The target was the S-layer homology domain-containing protein of Paenibacillus sp. yr247.

Target sequence: MHYAPKSKLSYAEAVQIIVKAFHLTFDKLRLFKLPNASNFYPNVMNDAWYSNSFIIAHFNGVVIPKDVNPSSTITREQFTKLLIPVLGRKYNLPMIKISANVKDQDQITPDIESFALRLIHYRITELDKDGNFLPKNELTRGEATTWVYNALHVTSAQKPSLSDKVTVSIEDE

Starting minibinder sequence: DDDDEEEELEAMERELRQWLANLRRNRKKGLETYAKSLRAQGESPAAAAALLAELRAIYNDMIRDVKARLREVLRRRRQ

A model of the two together, with the target as the first chain:
């Protein structure tokens, strides 16, 4: 939350924030050869400054669109989709059904809706004065770092488990 | 079956050394590329320096992890 708080945040920068904040690493990759990032994300060049963060994020269960444009500015709902699944898996939070009174809920992309409701329920951010989430608005760097700080405080109230060795399990597929 | 294990360890060592070289090269190129992007965005020198330090730390962590895996492979080959 300290530097460049009003700057727009690229998707690549958002992924890097998540990787750093949750200390995601290679520990569970069981690989001795670096995968090509472009095999998972065609628009992520293997030699781009962000490519290794995308690889780490991918194998740690961060949900990134296959066709992501890494240079595009990330929206509030897009960052929600990066943040909430990681929060739930890393700290074993229950995936319970949550309701919140969000006036513009119908503007949230359907597969992100449940994550946005969790975001509000955990008070990671507040609705505006009109009860809106504003899912398509661009997220600033300051907002992103604030959301991460708040998310980490939700999890700090949870007793750490053995699975908090800072890795998200890689699902079979 | 010692030959199969030795061949596997040799392949692992070769791939880990290549991975380490790639990380070092990508760290250098990545810091240069990101610095240019931050300048183009108009970031202040102090903000850019902090963001570049964060990227360098991510790379250094990855390099440390790969070096640890390489040390383990080398230890096994000495047995």
């Amino acid at each position: 939350m300290h530097y460049a708080p009003k700057s727009k945040l690229s998707y690549a920068e958002a992924v890097q924030i998540i990787v750093k904040a949750f200390h995601l690493t290679f520990d569970k990759l069981r690989l001795f050869k670096l995968p090509n990032a472009s095999n998972f994300y065609p628009n992520v060049m293997n030699d781009a400054w962000y490519s290794n963060s995308f690889i780490i994020a991918h194998f740690n269960g961060v949900v990134i669109p296959k066709d992501v444009n890494p240079s595009s500015t990330i929206t509030r709902e897009q960052f929600t989709k990066l943040l909430i699944p990681v929060l739930g898996r890393k700290y074993n939070l229950p995936m319970i059904k949550i309701s919140a009174n969000v006036k513009d809920q119908d503007q949230i992309t359907p597969d992100i809706e449940s994550f946005a409701l969790r975001l509000i329920h955990y008070r990671i951010t507040e609705l505006d004065k009109d009860g809106n989430f504003l899912p398509k608005n661009e997220l600033t760097r300051g907002e992103a770092t604030t959301w991460v700080y708040n998310a980490l405080h939700v999890t700090s109230a949870q007793k750490p488990s053995l699975s908090d060795k800072v890795t998200v399990s890689i699902e079979d597929e | 079956d010692d030959d199969d294990e030795e061949e596997e360890l040799e392949a692992m060592e070769r791939e880990l050394r290549q991975w380490l070289a790639n990380l070092r090269r990508n760290r250098k190129k990545g810091l240069e590329t990101y610095a240019k992007s931050l300048r183009a965005q108009g970031e202040s020198p102090a903000a850019a320096a902090a963001l570049l330090a964060e990227l360098r730390a991510i790379y250094n962590d990855m390099i440390r992890d790969v070096k640890a895996r390489l040390r383990e492979v080398l230890r096994r080959r000495r047995q």

All structures and outcomes described here were computed rather than measured, and real binding may differ.

## Mutant 1

The binder first received p.Tyr34Phe in helix 1 and p.Ala47Gln in helix 2. Tyr34 had hydrogen-bonded to target Glu13 and rested against Glu13 and Trp49, while Ala47 had no steady partner. Predicted affinity was compromised, so the starting design remained the parent sequence, the best so far. The mutant could not be placed reliably, perhaps because phenylalanine lacks the hydroxyl that bonded to Glu13.

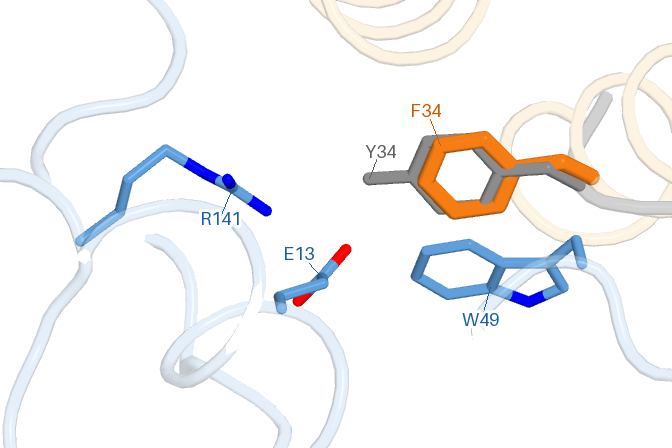
The p.Tyr34Phe change overlaid on the parent pose, with the old side chain gray, the new one orange, and target Glu13, Trp49 and Arg141 blue. These views use one predicted model apiece and draw its polar contacts as dashes; the text counts only contacts that most of the models share.

## Mutant 2

The change p.Glu15Gln altered a helix 1 residue lying against target Phe32 and Lys33, and p.Ala47Val altered the unengaged alanine. The modelled complex appeared about as stable as the parent's, and neither change was kept. Gln15, similar in shape to glutamate, preserved those contacts, and Val47 only grazed target Ala4.

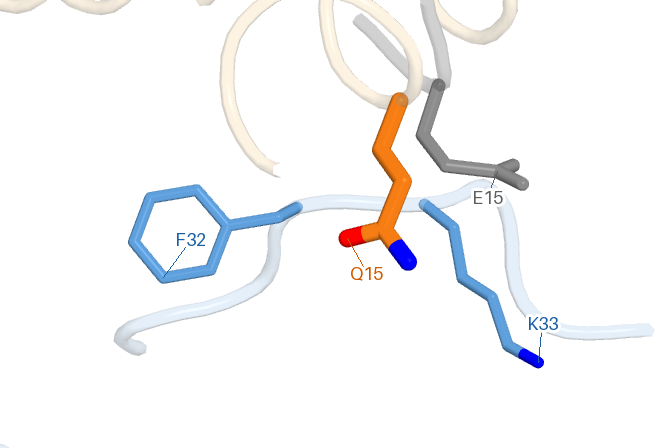
The p.Glu15Gln change beside target Phe32 and Lys33.

## Mutant 3

In helix 2, p.Asp65Ser replaced a residue that brushed target Thr25, Phe26 and Asp27. It shifted predicted binding favorably and entered the parent sequence. Ser65 hydrogen-bonded to Asp27, suggesting that a small, neutral donor suited this acidic neighbor better than another negative charge.

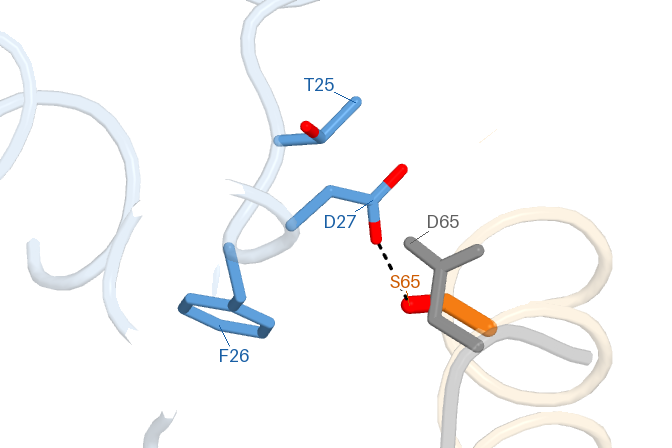
The p.Asp65Ser change beside target Thr25, Phe26 and Asp27.

## Mutant 4

Helix 2 next received p.Leu51Gln and p.Arg69Tyr. Leu51 had leaned on target Arg141, while Arg69 lay against target Phe26 and hydrogen-bonded to the backbone of Phe26 and Leu31. Put simply, the binder was predicted to stick far less tightly. No dependable pose emerged. Tyrosine probably could not reproduce arginine's backbone bonds, although Gln51 may have contributed.

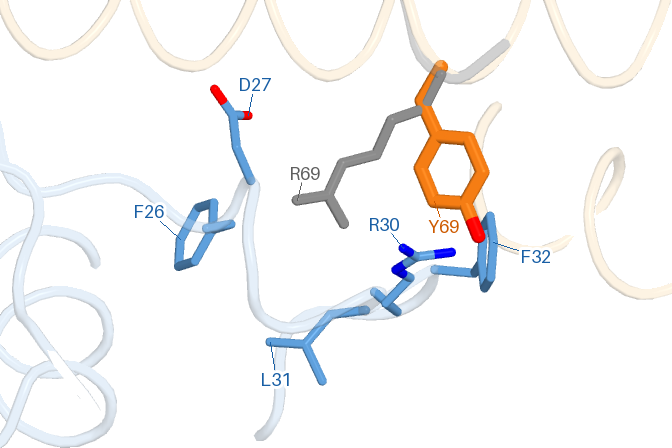
The p.Arg69Tyr change overlaid on the parent pose, near target Phe26, Asp27 and Leu31.

## Mutant 5

Here p.Tyr34Trp replaced the partner of target Glu13 and Trp49, and p.Arg69Glu that of target Phe26 and Leu31. In the prediction, the binder greatly underperformed the parent sequence, and its placement was uncertain. Glutamate cannot donate hydrogen bonds to backbone carbonyls, and tryptophan may have fitted the tyrosine's site poorly.

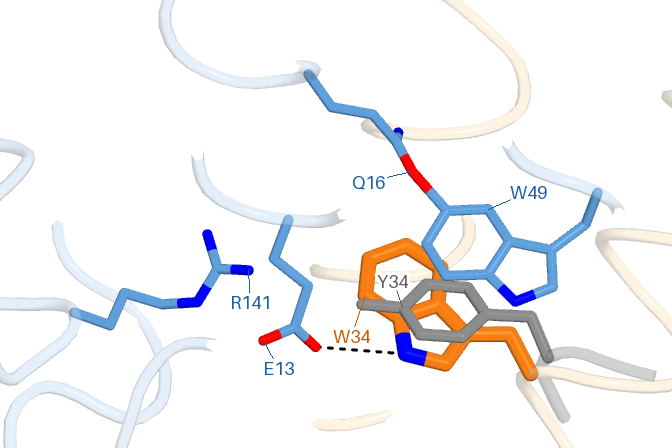
The p.Tyr34Trp change among target Glu13, Gln16, Trp49 and Arg141.

## Mutant 6

The changes p.Glu54Lys and p.Met62Glu both fell in helix 2. Glu54 had formed a salt bridge with target Lys20, and Met62 had nestled among target Phe26, Asn52 and Ile56. The result was a far looser predicted binder, without a trustworthy pose. Repulsion between the lysines and a charge in a largely nonpolar site were both plausible causes.

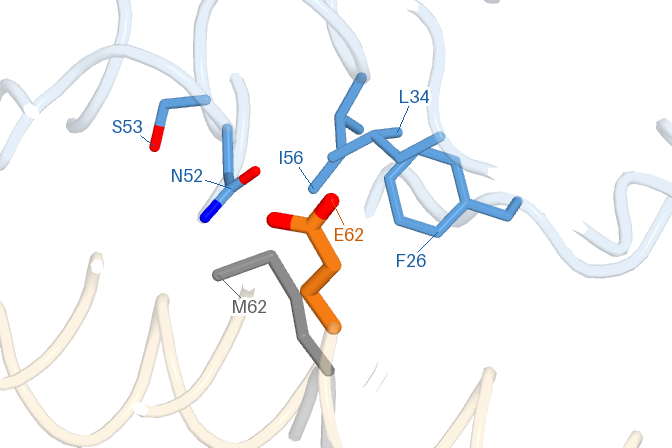
The p.Met62Glu change overlaid on the parent pose, near target Phe26, Asn52 and Ile56.

## Mutant 7

The change p.Ala50Val enlarged a helix 2 residue touching target Tyr3. Predicted affinity was essentially unaltered, and the parent sequence kept alanine. Val50 made no steady contact, suggesting that this touch on Tyr3 contributed little.

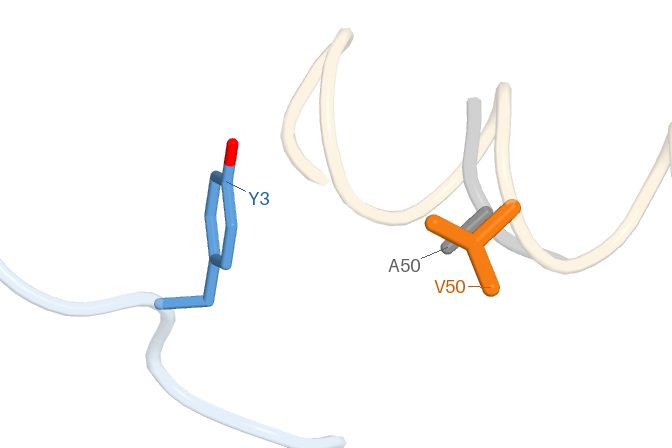
The p.Ala50Val change beside target Tyr3.

## Mutant 8

In the binder's connecting loop, p.Glu43Ala replaced a hydrogen-bond partner of target Ser7, while p.Arg69Trp replaced the arginine bonded to the target backbone at Phe26 and Leu31. The modelled complex appeared far less stable than the parent's, with no reliable arrangement. Lost hydrogen bonds at either site could explain this.

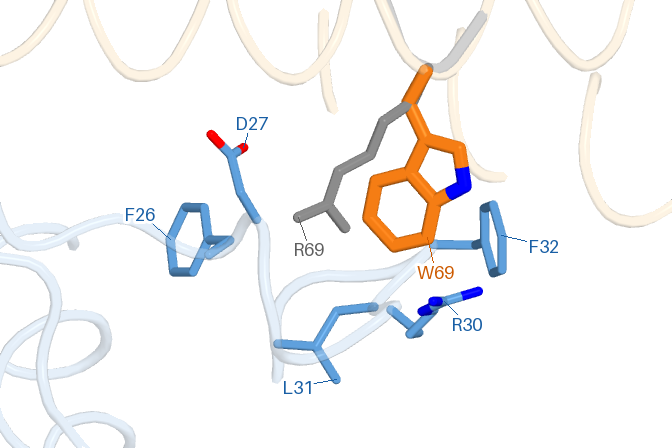
The p.Arg69Trp change overlaid on the parent pose, near target Phe26, Leu31 and Phe32.

## Mutant 9

The change p.Leu23Phe, at a helix 1 residue skimming target Asn52, accompanied p.Leu51Val, at the contact with target Arg141. Together they shifted predicted binding unfavorably. Phe23 reached target Phe26, Leu34 and Asn52, Val51 still touched Arg141, and binder Asn22 and Leu55 gained contacts. However, binder Met12 and Leu16 lost target Phe32, and binder Trp19 lost target Leu31. The larger ring may have won local packing at the expense of the earlier turns of helix 1.

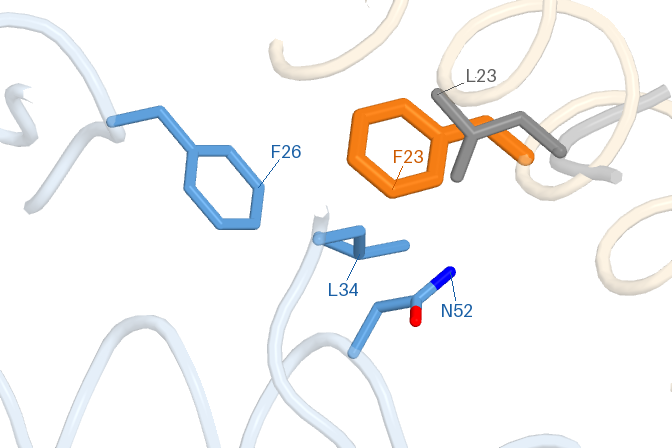
The p.Leu23Phe change among target Phe26, Leu34 and Asn52.

## Mutant 10

The change p.Tyr34Phe, facing target Glu13 and Trp49, was paired with p.Ile58Val, at a helix 2 residue touching target Gln16. The pair was expected to make the binder stick much less tightly. No convincing pose was found, possibly because reduced packing at position 58 compounded the missing hydroxyl.

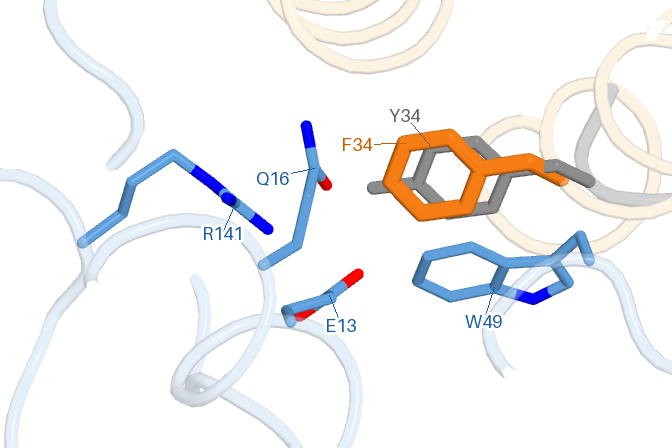
The p.Tyr34Phe change among target Glu13, Gln16, Trp49 and Arg141.

## Mutant 11

The change p.Ser65Glu replaced the serine hydrogen-bonded to target Asp27. This binder was predicted to underperform the parent sequence. Glu65 found no steady partner. Both acidic residues had now fared worse than serine here, consistent with repulsion by Asp27 and loss of the bond.

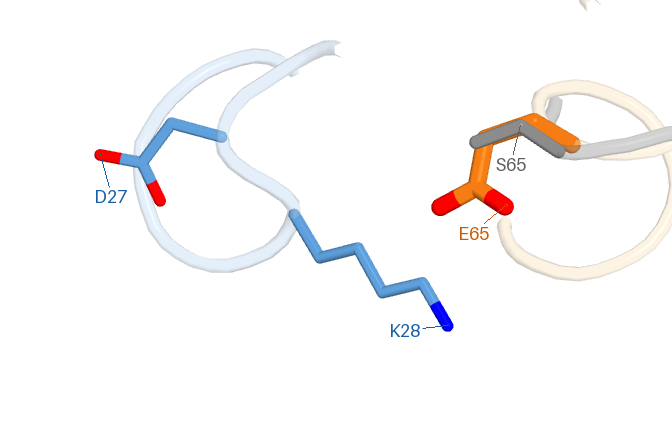
The p.Ser65Glu change near target Asp27 and Lys28.

## Mutant 12

On its own, p.Tyr34Asp replaced the ring that engaged target Glu13 and Trp49. The mutant was computed to be a far looser binder and could not be positioned with confidence. This isolated the importance of position 34, where aspartate probably both forfeited aromatic packing and repelled Glu13.

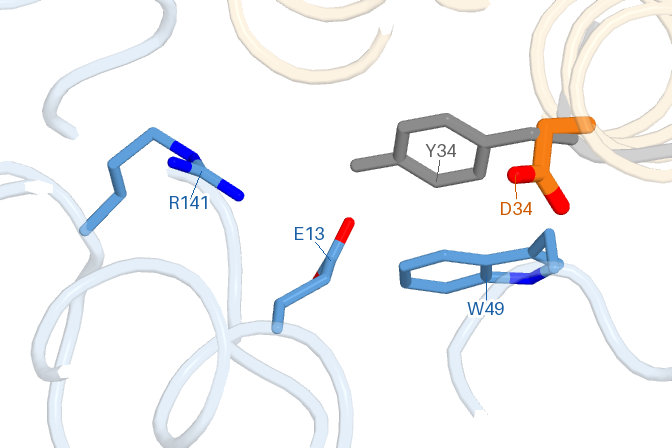
The p.Tyr34Asp change overlaid on the parent pose, near target Glu13, Trp49 and Arg141.

## Mutant 13

The change p.Leu38Asp altered a helix 1 residue lightly touching target Glu13, and p.Glu43Ile altered the partner of target Ser7. Predicted affinity was severely compromised, and the binding mode was unresolved. Asp38 may have repelled Glu13, while isoleucine's side chain could not hydrogen-bond to Ser7.

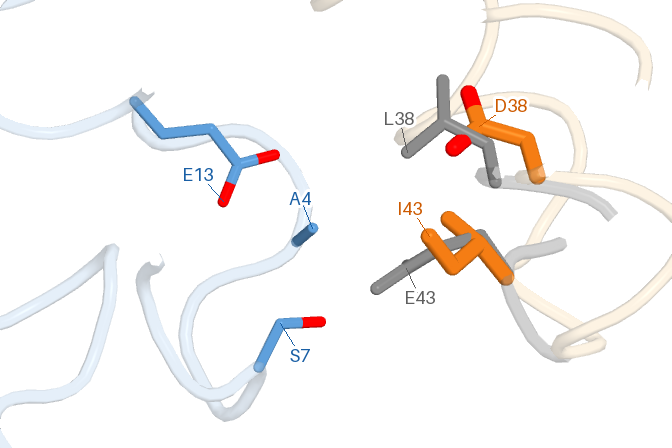
The p.Glu43Ile and p.Leu38Asp changes overlaid on the parent pose, near target Ala4, Ser7 and Glu13.

## Mutant 14

The change p.Tyr34Phe, beside target Glu13 and Trp49, returned with p.Ile58Tyr, beside target Gln16. The modelled complex appeared much less stable than the parent's, and its geometry was uncertain. Every mutant lacking Tyr34 had fared poorly, so the loss could not be assigned to Tyr58.

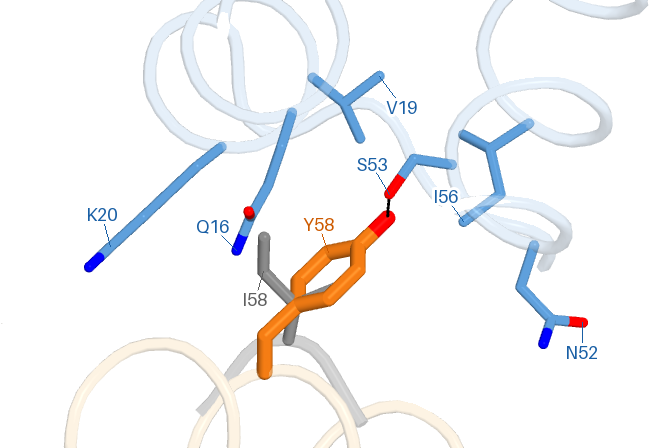
The p.Ile58Tyr change among target Gln16, Val19, Ser53 and Ile56.

## Mutant 15

The change p.Met12Gln, at a helix 1 contact with target Phe32, was combined with p.Ile58Phe, at the contact with target Gln16. Predicted binding shifted strongly in the binder's favor, and both changes joined Ser65 in the parent sequence. Gln12 still touched Phe32, while Phe58 kept Gln16 and added target Val19, Ser53 and Ile56. Fuller packing by the ring was a plausible explanation, but neither change was tested alone.

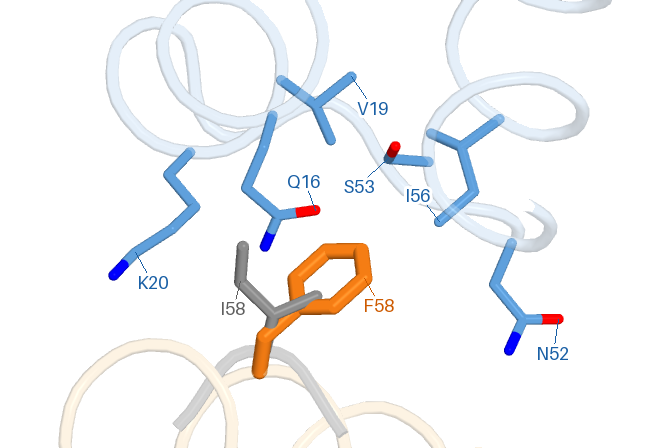
The p.Ile58Phe change among target Gln16, Val19, Ser53 and Ile56.

## Mutant 16

The change p.Leu38Tyr replaced the leucine grazing target Glu13, and p.Tyr59Asp replaced a helix 2 residue hydrogen-bonded to the backbone of target Trp49. In short, the binder was predicted to hold on far less tightly. Tyr38 bonded to target Arg141, but Asp59 only brushed target Gln16, and the pose shifted. Although binder Asn22 gained contacts, Glu15 lost target Phe32, Lys29 its salt bridge to target Asp47, and Tyr34 its bond to Glu13. The new interactions apparently could not compensate.

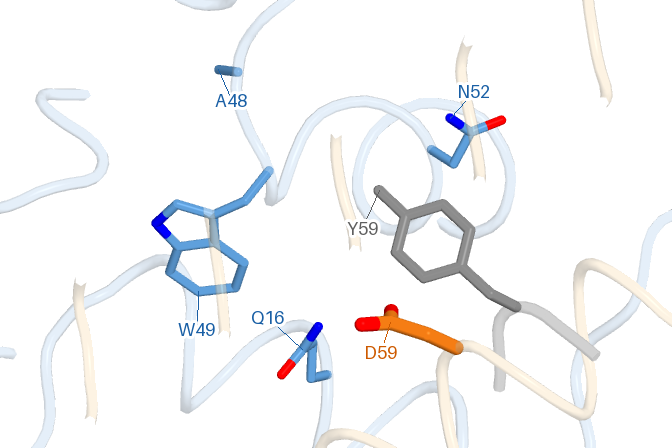
The p.Tyr59Asp change near target Gln16, Ala48, Trp49 and Asn52.

## Mutant 17

The change p.Leu16His, at a helix 1 contact with target Phe32, accompanied p.Arg69Lys. Arg69 had been bonding to the target backbone at Phe26, Leu29 and Leu31. In the prediction, the binder underperformed the parent sequence. His16 retained Phe32, whereas Lys69 merely skimmed the target loop. Positive charge alone thus seemed insufficient at position 69, although His16 may also have carried a cost.

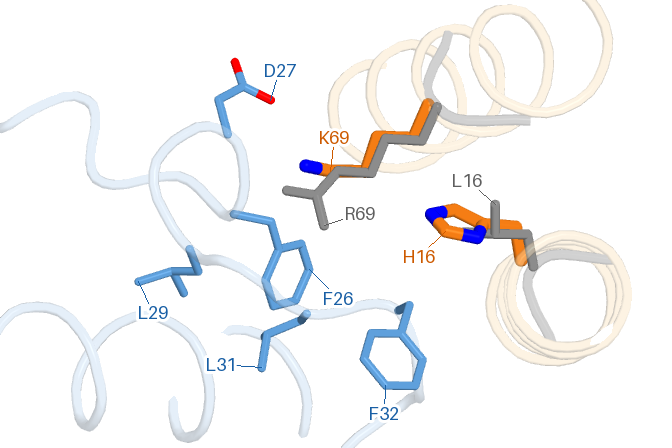
The p.Arg69Lys and p.Leu16His changes near target Phe26, Leu29, Leu31 and Phe32.

## Mutant 18

The change p.Asp1Asn altered the binder's N-terminus, which had no steady target contact, and p.Asn26Gln lengthened a helix 1 residue brushing target Asn46 and Asp47. The result was a tighter predicted binder, and both changes were kept. Asn1 remained unengaged, Gln26 hydrogen-bonded to target Asn52, and binder Glu54 gained packing against target Tyr3. Glutamine's longer reach may have helped, though its effect was not isolated.

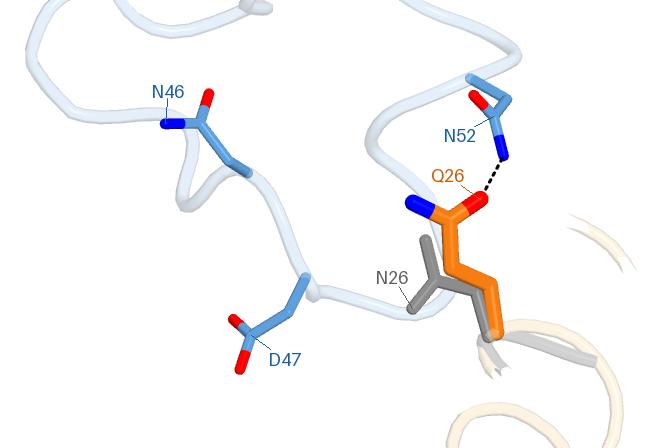
The p.Asn26Gln change near target Asn46, Asp47 and Asn52.

## The binder and its target

Mutant 18 was the best design overall, with far better predicted binding than the start. It carried p.Asp1Asn, p.Met12Gln, p.Asn26Gln, p.Ile58Phe and p.Asp65Ser.

Final sequence: NDDDEEEELEAQERELRQWLANLRRQRKKGLETYAKSLRAQGESPAAAAALLAELRAFYNDMIRSVKARLREVLRRRRQ

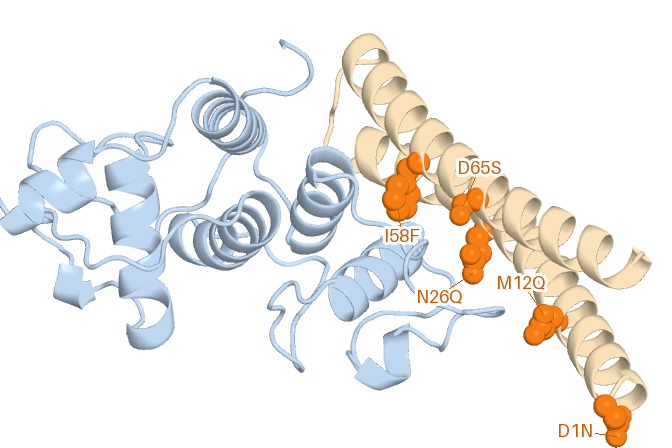
The whole final complex, with the target pale blue, the binder pale orange, and side chains that differ from the start as orange spheres.

The predictions favored a binder with tyrosine at position 34, offering a ring and hydroxyl to target Trp49 and Glu13, and a small neutral donor at 65, facing target Asp27. On the less direct evidence of paired changes, they also favored arginine at 69 for the backbone of the target's Phe26–Leu31 loop, phenylalanine at 58 and methionine at 62 for the surface around target Ile56, and glutamine at 26 for target Asn52. Binder Tyr59, Glu43 and Glu54 supplied further hydrogen bonds, while Trp19 and its helix 1 neighbors covered target Phe32. Modest changes at binder positions 15, 47 and 50 were tolerated.

The predictions disfavored acidic side chains facing target Glu13, Asp27 or the nonpolar patch at Phe26, every mutant that replaced binder Tyr34 or Arg69, and new contacts gained at the expense of established ones.